Side-chain swaps in a minibinder against FliJ

A helical tyrosine of the flagellar protein FliJ sits amid the phenylalanine rings of a 94-residue minibinder, with a binder glutamate hydrogen-bonded to it. Every structure here is computed, and every verdict on binding comes from a prediction, not a measurement.

Target sequence: MAATFPLQILLDRAQEDLDNATRALGHAQRERGSAQDQLDALLRYRDEYHARFALDAQAGMPAGSMRNFQSFIDTLDAAIGQQRRIVAAAEARVDAARPEWQARKRTLGSYEILQKRGLAQDQQRAAKREQRDADEHAAKVLRMRADPAHPSK

Starting binder: SSDMQLLKEYFSEDEQPFLMPFGREFPAFFADFMEKVLNSILDRATNLPPEALALIQKVKDAIDRFRAAGGKDKKTAEEFGAAAQELFDYIVAN

That tyrosine is target Y45. The binder's second helix and the following loop cover it and nearby L42, Y49, F72 and L76. The first helix meets the target from P62 to N68, and the third runs along it from R67 to A79. Each variant is built on the running best, initially the starting binder.

The first variant swaps D to L at position 14, E to R at position 25 and F to L at position 26. Binder D14 grazes target R52, E25 hydrogen-bonds to target Y45, and F26 rests on target A41, L42 and Y45. The set is predicted to be very harmful. No reliable pose emerges, so contacts cannot say which swap is responsible.

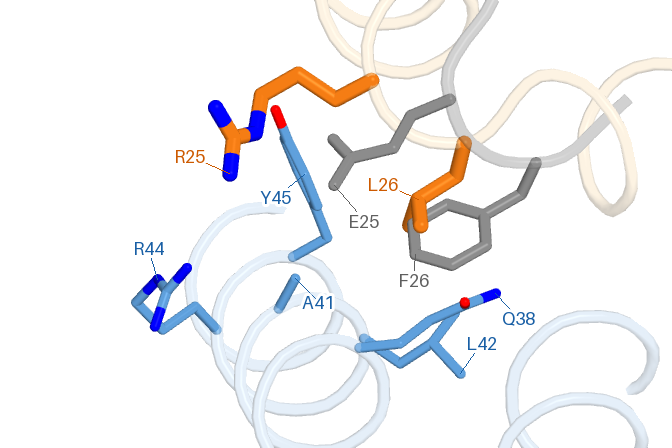
F26L and E25R near target A41, L42 and Y45, with old side chains gray, new ones orange and target residues blue. These views use one predicted model apiece and draw its polar contacts as dashes; some don't hold up in repeat predictions, and the text doesn't count them.

Next come E to L at position 15, F to I at position 18 and V to A at position 37. Binder E15 forms a salt bridge with target R52, F18 lies against target Y45, Y49 and F72, and V37 skims target N68 and S71. These swaps are also predicted to be severely harmful, and the binder cannot be placed with confidence. Losing the ring or the charge pair could contribute.

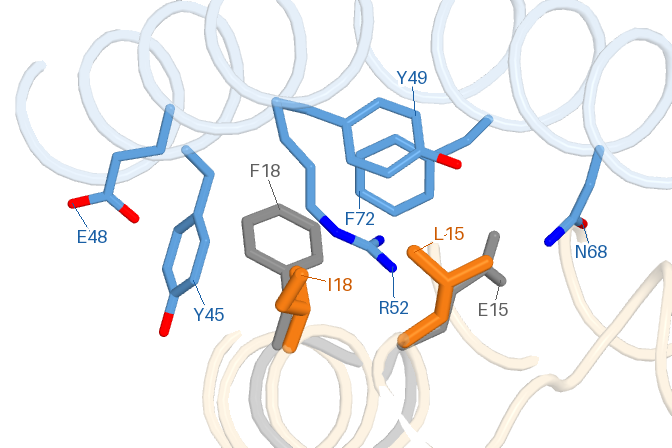
F18I and E15L, overlaid on the earlier pose, beside target Y45, Y49, R52 and F72.

In the second helix, P to R at position 21 replaces a proline that only brushes target Y45. The swap is predicted to be helpful and joins the running best. The arginine lies along Y45 and forms a salt bridge with target E48, which probably outweighs its closeness to the positive target R52. Removing proline may also steady the helix.

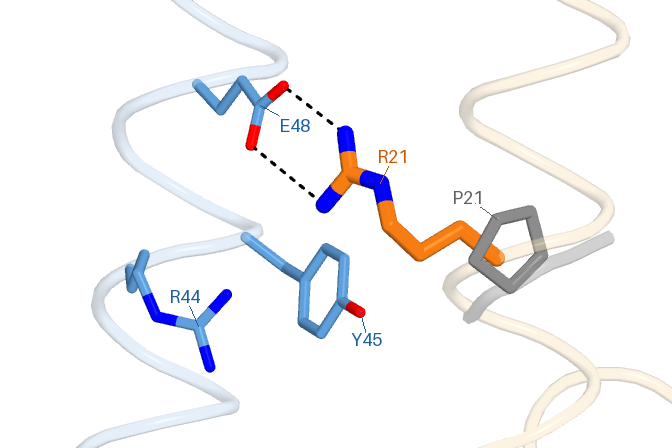
P21R with target R44, Y45 and E48.

Y to Q at position 10 changes a tyrosine that leans on target G64 and R67, hydrogen-bonds to R67 and has a backbone hydrogen bond with target N68. The predicted effect is harmful. Glutamine hardly reaches N68, and binder E9 loses contact with target P62, suggesting that the ring helps seat the first helix.

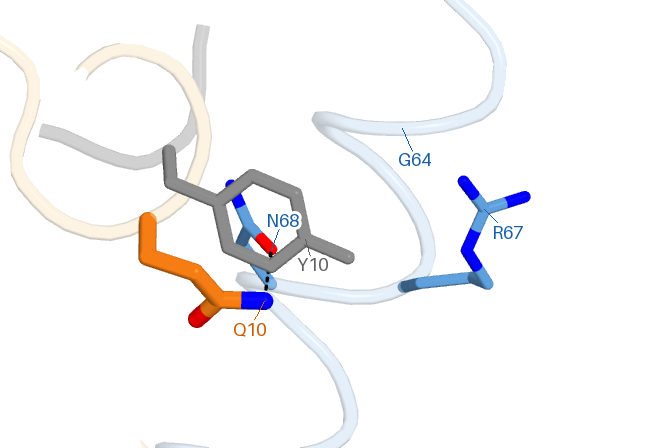
Y10Q with target G64, R67 and N68.

Another variant pairs L to F at position 19 with F to Y at position 33. Both old residues touch target F72, and binder F33 also meets target N68 and S71. Predicted to be helpful, the pair enters the running best. Binder F19 spans target Y49 and F72, while Y33 adds a hydrogen bond to target N68 and contact with T75. Fuller coverage of this patch may explain the gain, though neither swap is tested alone.

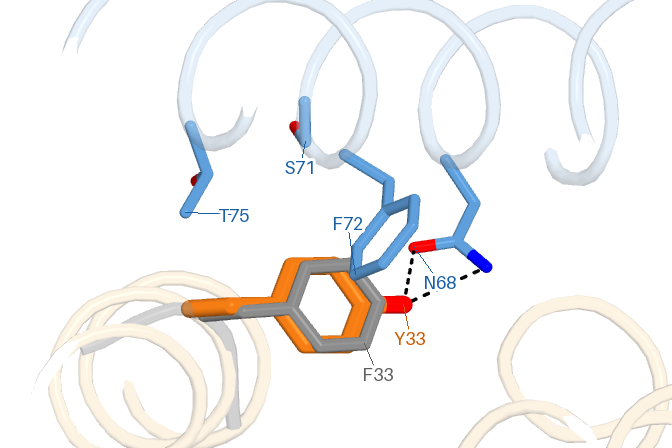
F33Y with target N68, S71, F72 and T75.

Y to N at position 33 comes with R to E at position 44. The tyrosine covers target N68, S71, F72 and T75, and the arginine sits against the like-charged target R67. Together the swaps are predicted to be harmful. Binder E44 gains a salt bridge with R67, but N33 keeps only target F72 and a hydrogen bond to S71. The missing ring probably costs more than the charge pair returns.

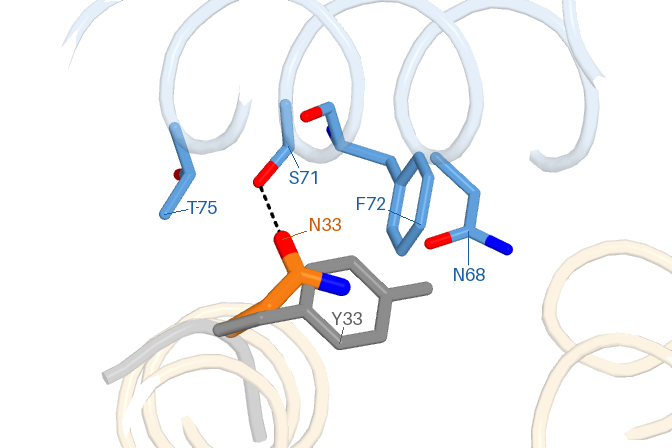
Y33N with target N68, S71, F72 and T75.

V to S at position 37 alters a valine at the fringe of target N68 and S71. This is predicted to be harmless, with no real gain, and the running best keeps valine. Serine finds no stable contact, which fits a peripheral position.

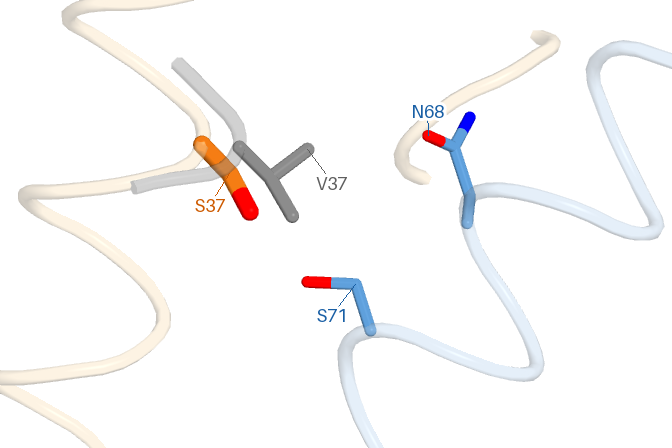
V37S with target N68 and S71.

The next variant combines E to H at position 15, F to E at position 18 and F to W at position 22. Binder E15 now lies near target D56, F18 touches target Y45, E48, Y49 and F72, and F22 touches target Y45, F72 and L76. The combination is predicted to be very harmful and yields no trustworthy pose. A carboxylate among aromatic rings and beside E48 is a plausible cause, as is crowding by tryptophan.

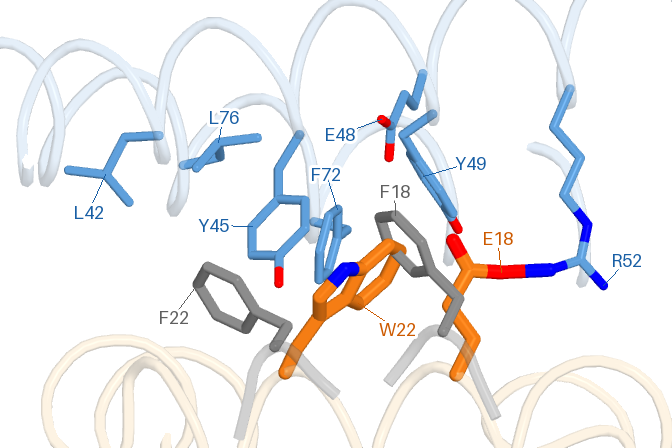
F18E and F22W with target Y45, E48, Y49, F72 and L76.

E to Y at position 25 replaces the glutamate that hydrogen-bonds to target Y45. On its own, this swap is predicted to be strongly harmful. The new ring touches Y45, but the hydrogen bond is gone, as is the backbone hydrogen bond from binder R21 to Y45. The target tyrosine seems to need a well-placed polar partner here more than another ring.

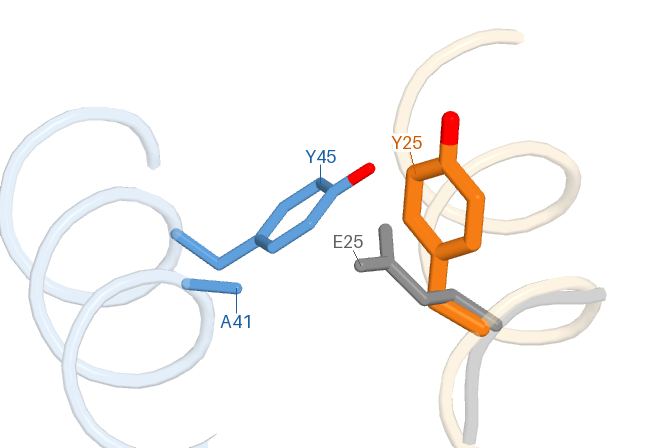
E25Y with target A41 and Y45.

Y to R at position 10, F to T at position 26 and K to L at position 36 arrive together. Binder Y10 contacts target N68, F26 covers target Q38, A41, L42 and Y45, and K36 lightly meets target S71, D74 and T75. The predicted result is very harmful. With no dependable pose, blaming the loss of the rings is only an inference.

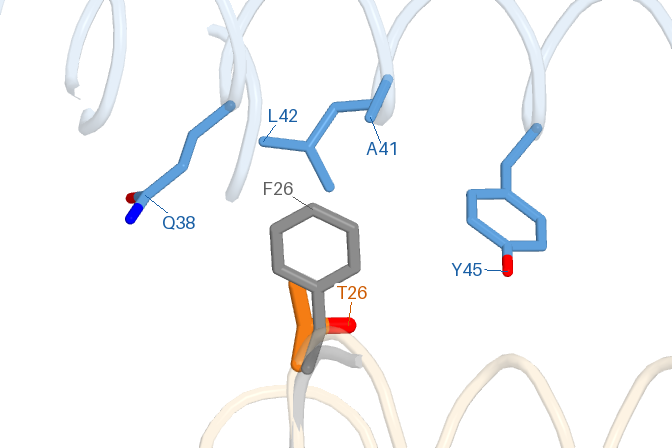
F26T, overlaid on the earlier pose, beside target Q38, A41, L42 and Y45.

Along the third helix, a variant makes F to V at position 29, Y to F at position 33 and V to S at position 37. Binder F29 touches target L42, A79 and Q82, Y33 hydrogen-bonds to target N68, and V37 skims target N68 and S71. The set is predicted to be helpful and becomes the running best. V29 keeps only A79, F33 preserves the ring's packing, and S37 now hydrogen-bonds to N68. Serine may take over the tyrosine hydroxyl's job, but it made little difference alone, and no single swap can be credited.

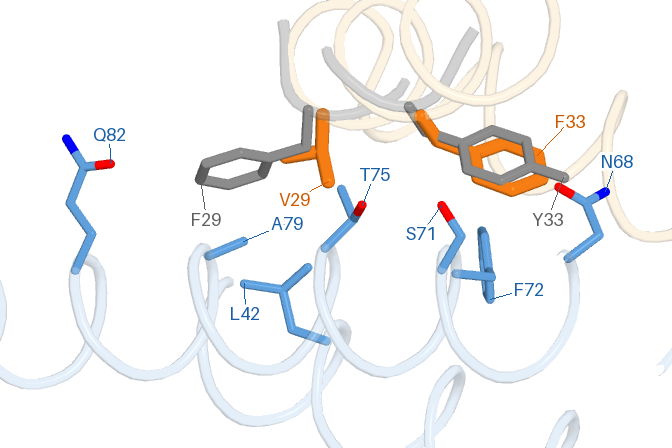
Y33F and F29V with target L42, N68, F72, A79 and Q82.

R to W at position 44 removes the binder's positive charge beside target R67. The swap is predicted to be harmless but no improvement, so arginine stays. Tryptophan also rests on R67, suggesting that the like charges cost little.

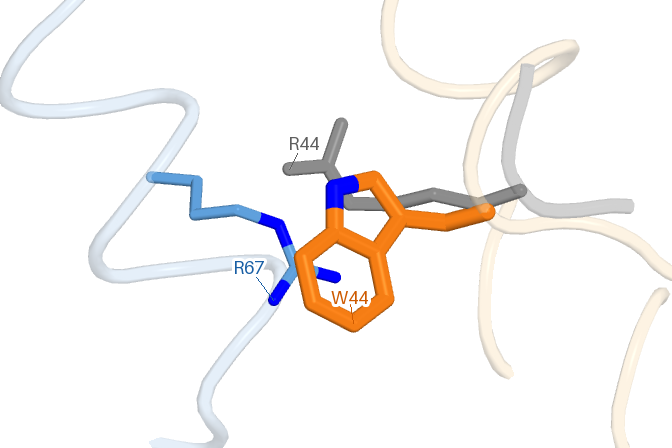
Binder R44W with target R67.

E to I at position 9 and Y to T at position 10 accompany F to K at position 22. Between them, binder E9 and Y10 hold target P62, G64, S65, R67 and N68, while F22 nestles against target L42, Y45, F72 and L76. This variant is predicted to be severely harmful. I9 and T10 retain only G64 and N68. Binder K22 touches Y45 and pairs with target E48 but leaves the other hydrophobic residues, and binder E25 loses its bond to Y45. Thinner packing in either region may be responsible.

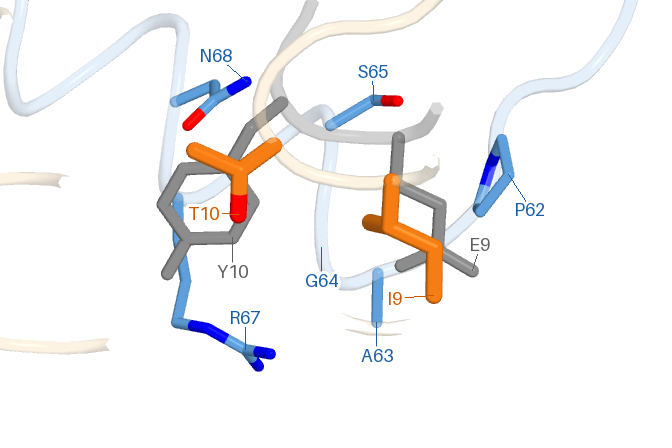
E9I and Y10T with target P62, G64, S65, R67 and N68.

D to E at position 32 is paired with F to R at position 33. The aspartate just reaches target T75, and the phenylalanine covers target N68, S71, F72 and T75. The pair is predicted to be harmful. Binder E32 settles on T75, but R33 holds only F72. As with asparagine, a ring seems to suit position 33 better, though neither replacement is isolated.

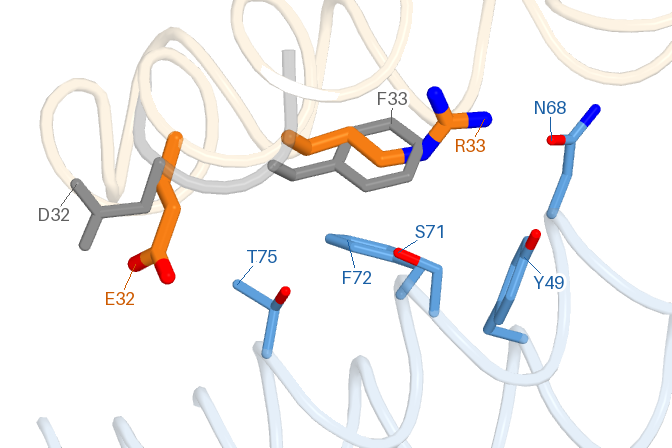
F33R and D32E with target N68, S71, F72 and T75.

F to V at position 26 shrinks the loop residue lying on target A41, L42 and Y45. The prediction marks it as harmful. Valine keeps L42 and Y45 but misses A41, so reach probably matters here as well as hydrophobicity.

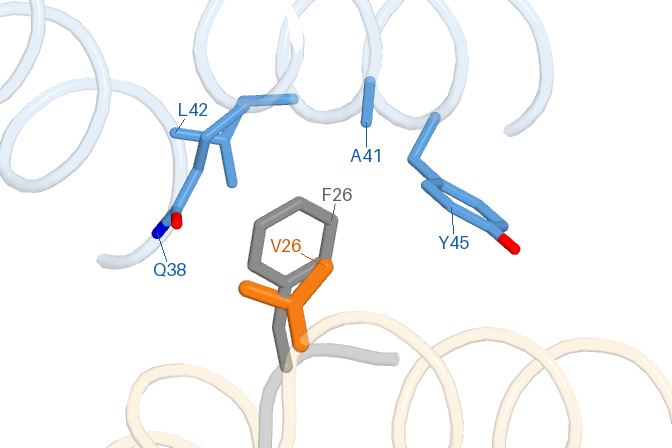
F26V with target Q38, A41, L42 and Y45.

E to R at position 15 reverses the charge of a residue that hydrogen-bonds to target Y49 near the acidic target D56. The reversal is predicted to be harmless, without benefit, and is not kept. Arginine lies against target F53 instead, perhaps trading one modest contact for another.

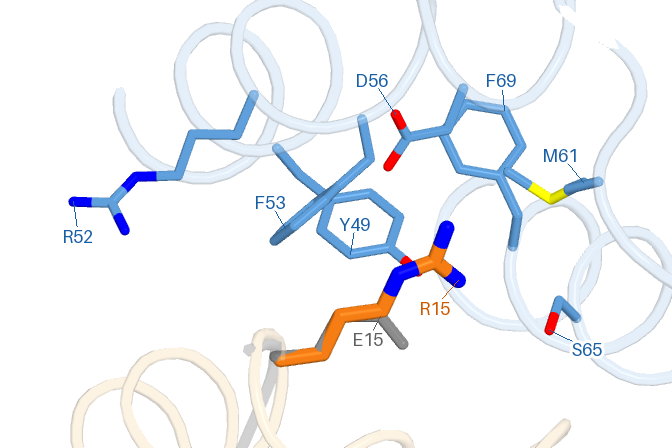
E15R with target Y49, R52, F53 and D56.

The best design overall carries L to F at position 19, P to R at position 21, F to V at position 29 and V to S at position 37. It is predicted to bind far better than the start, with a confidently modelled interface.

Final binder: SSDMQLLKEYFSEDEQPFFMRFGREFPAVFADFMEKSLNSILDRATNLPPEALALIQKVKDAIDRFRAAGGKDKKTAEEFGAAAQELFDYIVAN

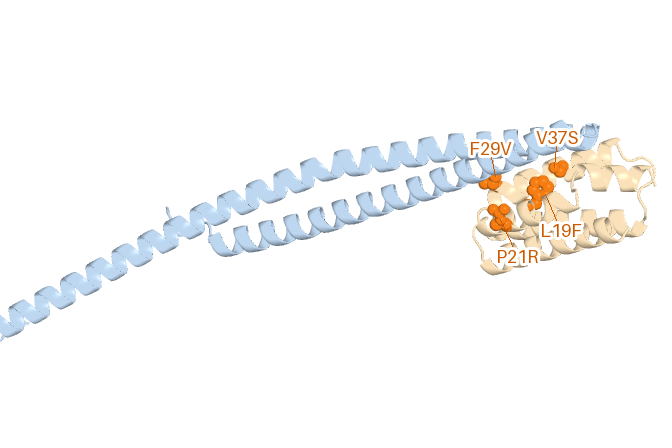
The whole final complex, with FliJ pale blue, the binder pale orange and side chains that differ from the start as orange spheres.

Against FliJ, the predictions favor a broad aromatic face. Binder F18, F19 and F22 together cover target Y45, Y49, F72 and L76, binder F26 extends that cover to target A41 and L42, and a ring at binder position 33 spans target N68 to T75. Binder Y10 holds the other end, near target G64 and R67. Single swaps support the rings at positions 10 and 26, whereas the evidence for the others comes from combined swaps.

Around that face, the predictions favor glutamate at binder position 25 to hydrogen-bond with target Y45, and arginine at position 21 to pair with target E48. Binder positions 15, 37 and 44 tolerate the single swaps tried, and position 29 accepts valine alongside other changes. The moves to avoid are replacing the central rings with small or charged side chains, exchanging binder E25 for a ring, and expecting a new salt bridge to make up for lost packing.